Side-chain edits to a nanobody against an Arc family protein

The target is an Arc family DNA-binding protein from Acinetobacter.

Target sequence: MSNNGGNLTIQYNLRWSEEMRDRIAAAAKENTRSMNQEIIARLEESFNNDISDSTLDAVISSFLFGLISKYESQKKAHLALIPKAELYNDENAIKLFTKEAERCDMLVSEIQDILRSFKSSIDSSI

Starting nanobody, numbered sequentially along its chain: EVQLVESGGGTVQPGGSLRLSCEVSGTITGIALAGWDRQAPGKQRELVATIGYFGRTNYADSVKGRFAISRDKDKNTVYLEMNNLKPEDTAVYYCDVLYYRPGEPPGPRSWGQGTQVTVSS

A model of the two together, with the target as the first chain:
Amino acid sequence: MSNNGGNLTIQYNLRWSEEMRDRIAAAAKENTRSMNQEIIARLEESFNNDISDSTLDAVISSFLFGLISKYESQKKAHLALIPKAELYNDENAIKLFTKEAERCDMLVSEIQDILRSFKSSIDSSI
Amino acid sequence: EVQLVESGGGTVQPGGSLRLSCEVSGTITGIALAGWDRQAPGKQRELVATIGYFGRTNYADSVKGRFAISRDKDKNTVYLEMNNLKPEDTAVYYCDVLYYRPGEPPGPRSWGQGTQVTVSS
Repeated sequence: MSNNGGNLTIQYNLRWSEEMRDRIAAAAKENTRSMNQEIIARLEESFNNDISDSTLDAVISSFLFGLISKYESQKKAHLALIPKAELYNDENAIKLFTKEAERCDMLVSEIQDILRSFKSSIDSSI
Repeated sequence: EVQLVESGGGTVQPGGSLRLSCEVSGTITGIALAGWDRQAPGKQRELVATIGYFGRTNYADSVKGRFAISRDKDKNTVYLEMNNLKPEDTAVYYCDVLYYRPGEPPGPRSWGQGTQVTVSS
């Protein structure tokens, strides 16, 4: 999150090596700006520099949806084993496959929370 | 089957505004990446703007500050708001999308048929 107009309102204390301090200080001097301005500029560049923001969205969401697909497939596989376990009256197997399917649902829910968290974080950066 | 329906093109005077729409229909879970390209006569097709799943955007330098891409979170619709239009913006504008289908990674990019934008006095 960045603010315009030279009035930054969020403060965070940063710990870093003496070498990193010296590298940033030299860069700030070369660019004729304060240490704080240099750090903010480099953080902003890091978010925008490599792959476009929209492409990075697609890469991240594609990975997360891939995990959802994986766990949904695992859930389906566990559920498919329950009728066979029922045929043999194997109550321990029924319980195990049910628990594994529920775990898959929990993992999908956690990934969906991550997707929502990314969206919320981006929306709050007005 | 996924279909793209582009609309909103037309003729405007320099300095005018237009809003393009791209409605994505069919069985999809969402839009991973969407965008607008344009092609003027005798020129190469160029990227204008893109928007990702989380809403982050990218713009060609020639349109920054004048164009805004957005999407409707409740519909599978992508918009391009074009302001302060110039004659050099005259082109056929194409919507493209990369979308998710249930249980699958993103499919191949799909392209629309294009909508004409003409900026002339």

All structures and binding effects described here are computed predictions, not measurements.

With Y53G/R56K/Y100S, the predicted association of the binder with the target deteriorates. In the starting design, Tyr53 lies against target Ser61, Phe65 and Leu115, Arg56 forms a salt bridge with target Asp57, and Tyr100 hydrogen-bonds to target Ser61 and Ser62. The mutant has no reliable placement, perhaps because it gives up two aromatic rings at once.

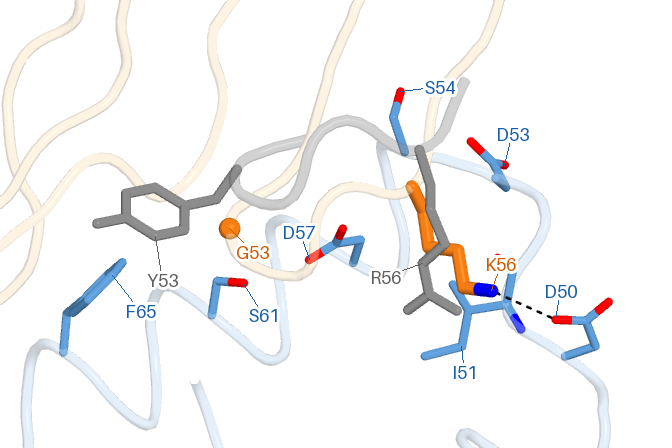
R56K and Y53G near target Asp57, Ser61 and Phe65, with old side chains gray, new ones orange and target residues blue. Only one of the repeated predictions is pictured each time, with dashes for its possible hydrogen bonds; the text follows the consensus of the predictions, so the two can differ.

In the event of Y53W, affinity is predicted to increase. The larger ring in CDR2 keeps the tyrosine's contacts and adds a hydrogen bond to the backbone of target Leu115, while its own backbone bonds to target Asp57. Tryptophan plausibly suits this site by offering both a broad nonpolar face and a donor. Although the binder shifts and loses the Arg56 salt bridge, this mutant becomes the working design.

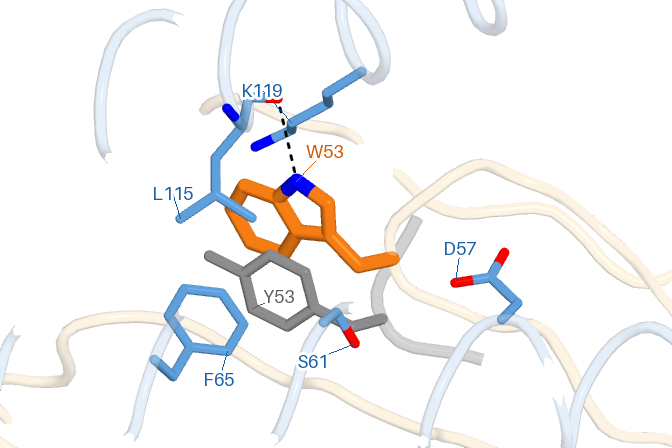
Y53W with target Asp57, Ser61, Phe65 and Leu115.

After R56E, the binder is predicted to bind far more loosely. Arg56 rests against target Asp53 and Asp57, whereas the mutant finds no dependable position. Repulsion between the glutamate and these acidic neighbors is the likely cause.

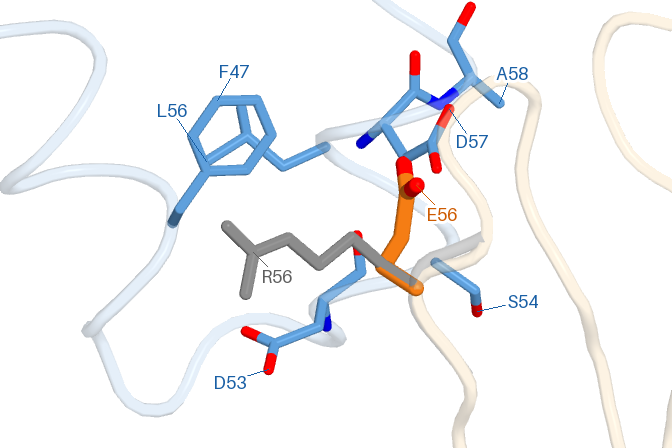
R56E laid onto the earlier pose, near target Asp53 and Asp57.

With T29D/L33G/R56Y, the modelled association deteriorates sharply. In CDR1, Thr29 touches target Phe65 and Leu33 covers target Ser54 and Ala58. The mutant, which also replaces the arginine beside the target's aspartates, cannot be placed with confidence. A charge beside the phenyl ring or the lost leucine could each be responsible.

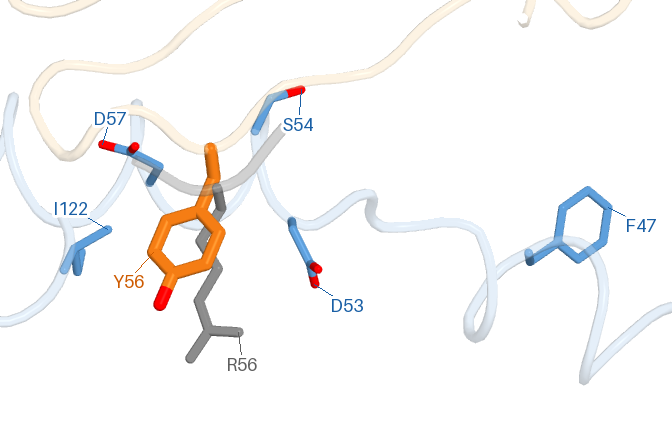
R56Y near target Asp53, Ser54 and Asp57.

In the event of T29L/N58D/Y100T, affinity is expected to increase. Leu29 extends the threonine's contact with target Phe65 to Ile68, a natural nonpolar partner. Where Asn58 merely touched target Ser52, Asp58 hydrogen-bonds to Ser52, Ser54 and the backbone of Asp53 and Ser54. A carboxylate is well suited to such donors at the start of a helix. Thr100 gives up the tyrosine's bond to target Ser62 but still meets Phe65. All three edits are kept, though their shares are unknown.

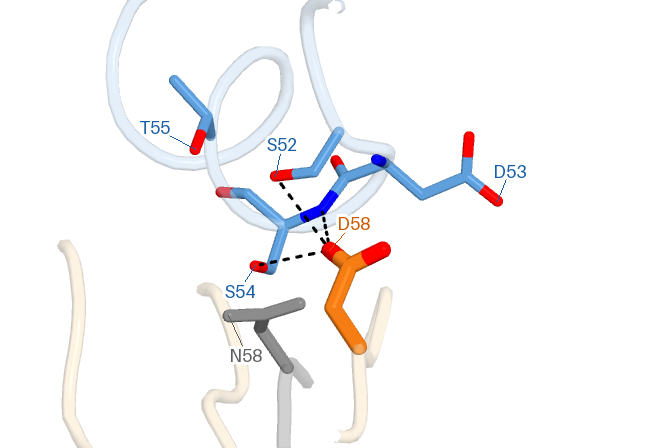
N58D with target Ser52, Asp53, Ser54 and Thr55.

After T100L/P102W, the binder is predicted to bind more loosely. In CDR3, Leu100 adds contact with target Ser62, and Trp102 leans on target Glu72, which the proline only grazed. However, Leu29 loses target Phe65 and Ile68, suggesting that the added bulk displaces more useful packing.

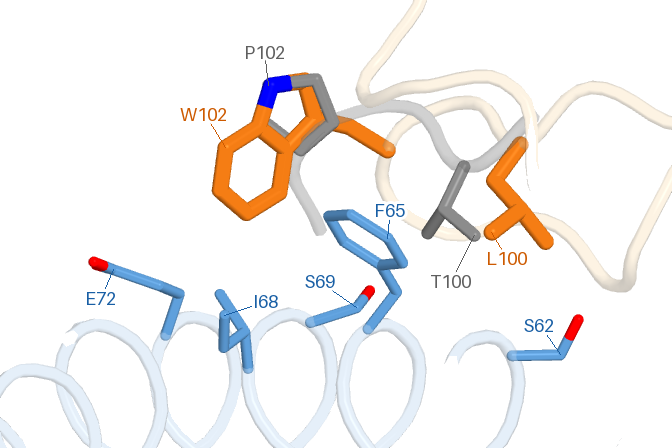
P102W and T100L near target Ser62, Phe65 and Glu72.

With L33R/F54L/D58E, the predicted association deteriorates greatly, and no credible arrangement emerges. In the working design, Phe54 sits among target Ile60, Leu115 and Phe118, a nonpolar patch that leucine may fill less well. The mutant also puts a charge where Leu33 meets target Ala58 and lengthens the closely bonded Asp58, so no single edit can be blamed.

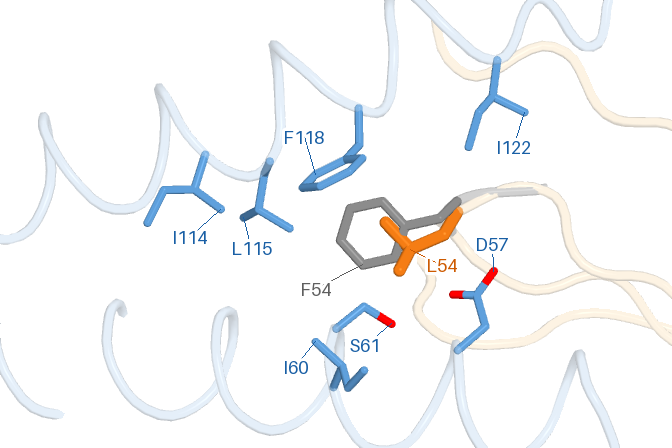
F54L laid onto the earlier pose, near target Ile60, Leu115 and Phe118.

In the event of G30M/T57S, the computed affinity decreases. Met30 reaches target Ser61, Ser62 and Phe65, where glycine made little contact, while binder position 57 stays peripheral. Meanwhile Ala32 loses both target serines and Leu29 loses target Ile68. The methionine may simply crowd its neighbors off the helix.

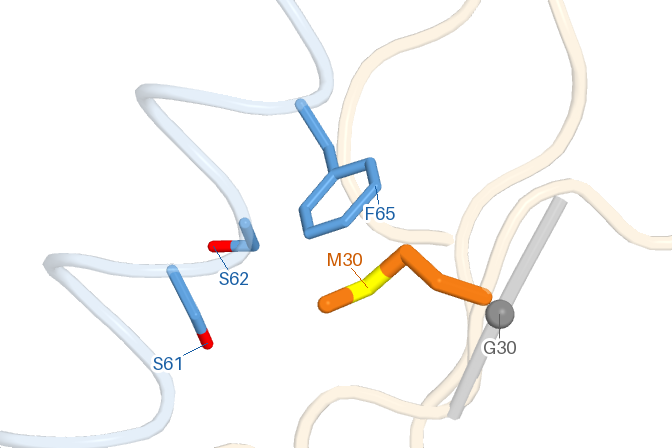
G30M near target Ser61, Ser62 and Phe65, with the old binder laid onto the new pose.

After L29S/L33R/W53Y, the binder is expected to bind much more loosely, and its position becomes uncertain. The edits remove the leucine on target Phe65 and Ile68, the leucine on target Ala58 and the tryptophan bonded to target Leu115. The starting design had a defined pose with Tyr53, so the lost leucines are also suspect.

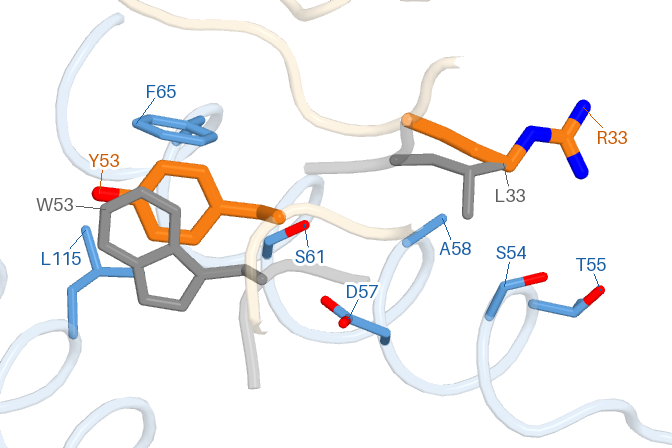
W53Y and L33R near target Ser54, Ala58, Phe65 and Leu115.

With T50Q/R56H, the modelled association improves. Thr50 bonded only to target Ser54, but the longer Gln50 reaches Thr55 as well. His56 keeps the arginine's contacts with target Asp53 and Asp57 and adds a hydrogen bond to Asp57. These polar gains apparently outweigh the loss of a salt bridge between binder Asp74 and target Lys119. Both edits enter the working design.

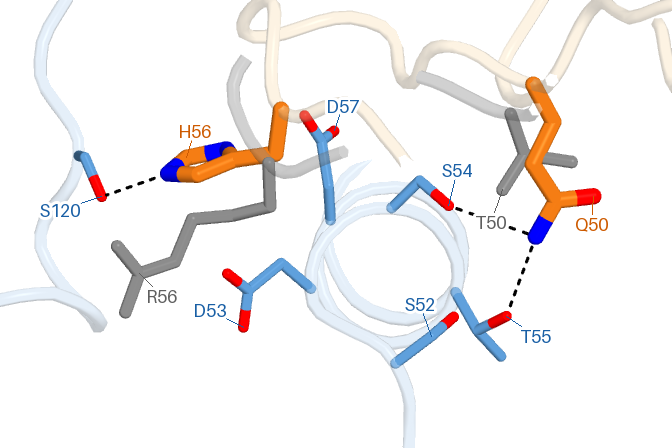
R56H and T50Q with target Asp53, Ser54, Thr55 and Asp57.

In the event of T57L, predicted affinity stays about the same. Threonine and leucine alike only brush target Ser54, so the extra nonpolar surface probably has little to cover. The working design retains Thr57.

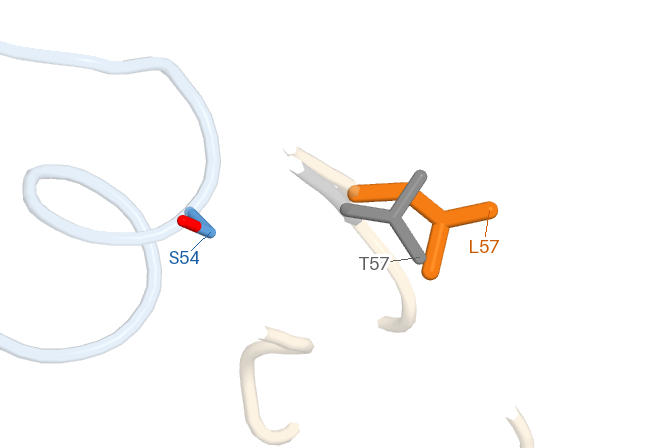
T57L beside target Ser54.

After E104N, the binder is expected to bind about as before. Either residue hydrogen-bonds to target Ser69 through its own backbone, which may explain why the side chain matters little. Glu104 stays.

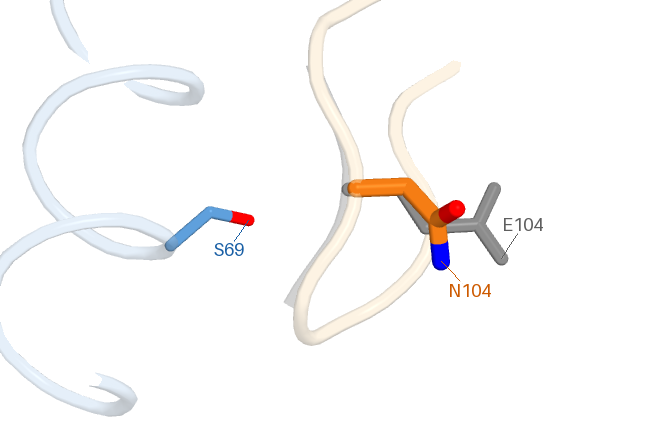
E104N beside target Ser69.

With P102H/G103Y, the predicted association improves. The proline and glycine at the tip of CDR3 scarcely met the target. His102 now hydrogen-bonds to target Glu72, while Tyr103 lies against Glu72 and Lys76 and bonds through its backbone to Ser69 and Glu72. The pair seems to extend the interface along the helix, with Leu29 keeping its contacts, and both edits are carried forward.

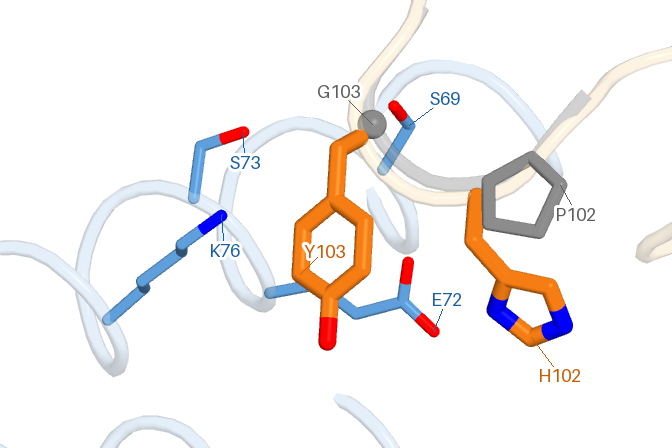
G103Y and P102H with target Ser69, Glu72 and Lys76.

In the event of G30N/A32E, affinity is expected to decrease. Asn30 gains contact with target Phe65, and Glu32 meets the same target residues as alanine did: Ala58, Ser61, Ser62 and Phe65. Yet Trp53 loses both its packing and its bond to target Leu115. A larger, charged residue on this uncharged surface may push the tryptophan away.

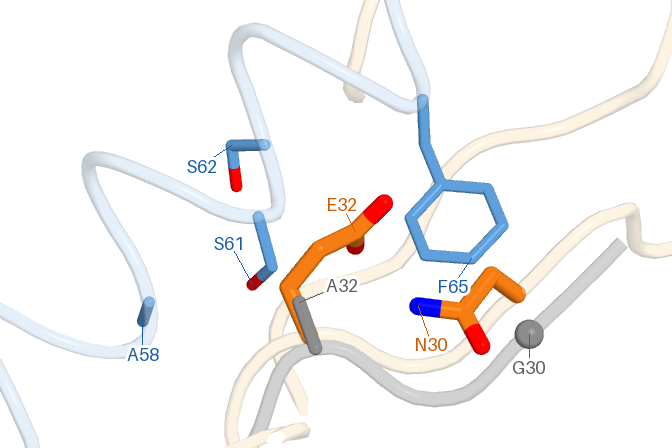
A32E and G30N near target Ala58, Ser61, Ser62 and Phe65.

After I31D/F54H/G55A, the binder is predicted to bind far more loosely, with no trustworthy placement. Ile31 only skims target Phe65, but Phe54 contacts target Leu115 and Phe118, and the backbones of Phe54 and Gly55 both bond to target Asp57. A more polar ring or a less flexible turn could disturb this arrangement, though the edits cannot be separated.

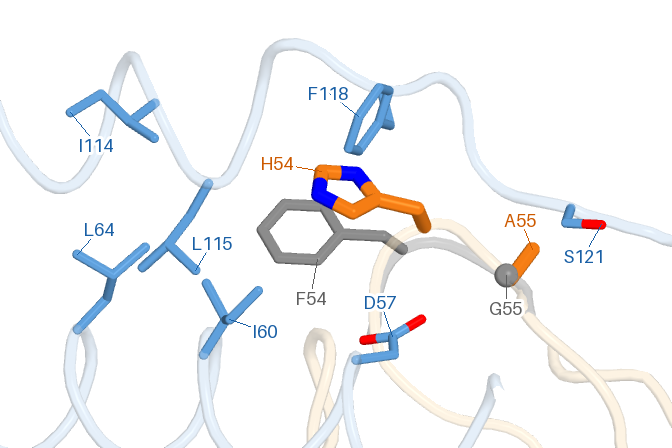
F54H and G55A laid onto the earlier pose, near target Asp57, Leu115 and Phe118.

The best design overall carries T29L/T50Q/Y53W/R56H/N58D/Y100T/P102H/G103Y. It is predicted to bind far better than the starting nanobody, with moderate confidence in its interface.

Final sequence: EVQLVESGGGTVQPGGSLRLSCEVSGTILGIALAGWDRQAPGKQRELVAQIGWFGHTDYADSVKGRFAISRDKDKNTVYLEMNNLKPEDTAVYYCDVLYTRHYEPPGPRSWGQGTQVTVSS

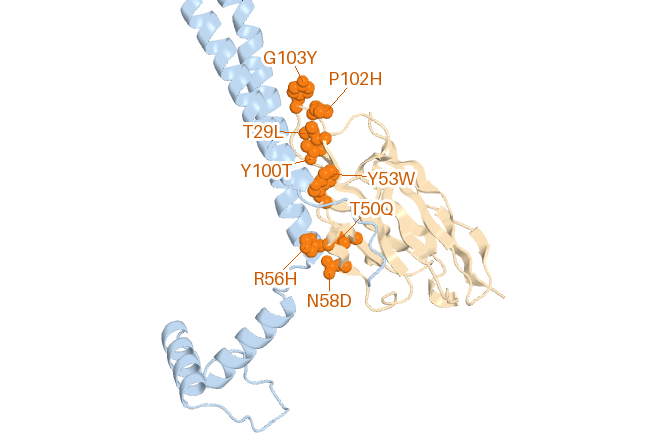
The final complex, with the target pale blue, the binder pale orange and side chains that differ from the start as orange spheres.

For this target, the predictions favor an interface centered on CDR2, with Trp53 and Phe54 covering target Phe65, Leu115 and Phe118, and the backbone of binder residues 53 to 56 bonded to target Asp57. Polar groups suit the nearby start of the helix: Gln50 and Asp58 for target Ser52 to Thr55, and His56 for Asp57. In CDR1, the predictions favor leucines at 29 and 33 and small residues at 30 and 32. In CDR3, they favor a compact Thr100 on target Phe65, with His102 and Tyr103 around target Glu72. Binder positions 57 and 104 appear tolerant.

The clearest thing to avoid is an acidic residue at binder position 56. Replacing Leu33 or Phe54, or enlarging residues 30 and 32, also looks unfavorable, although that evidence comes only from combined edits.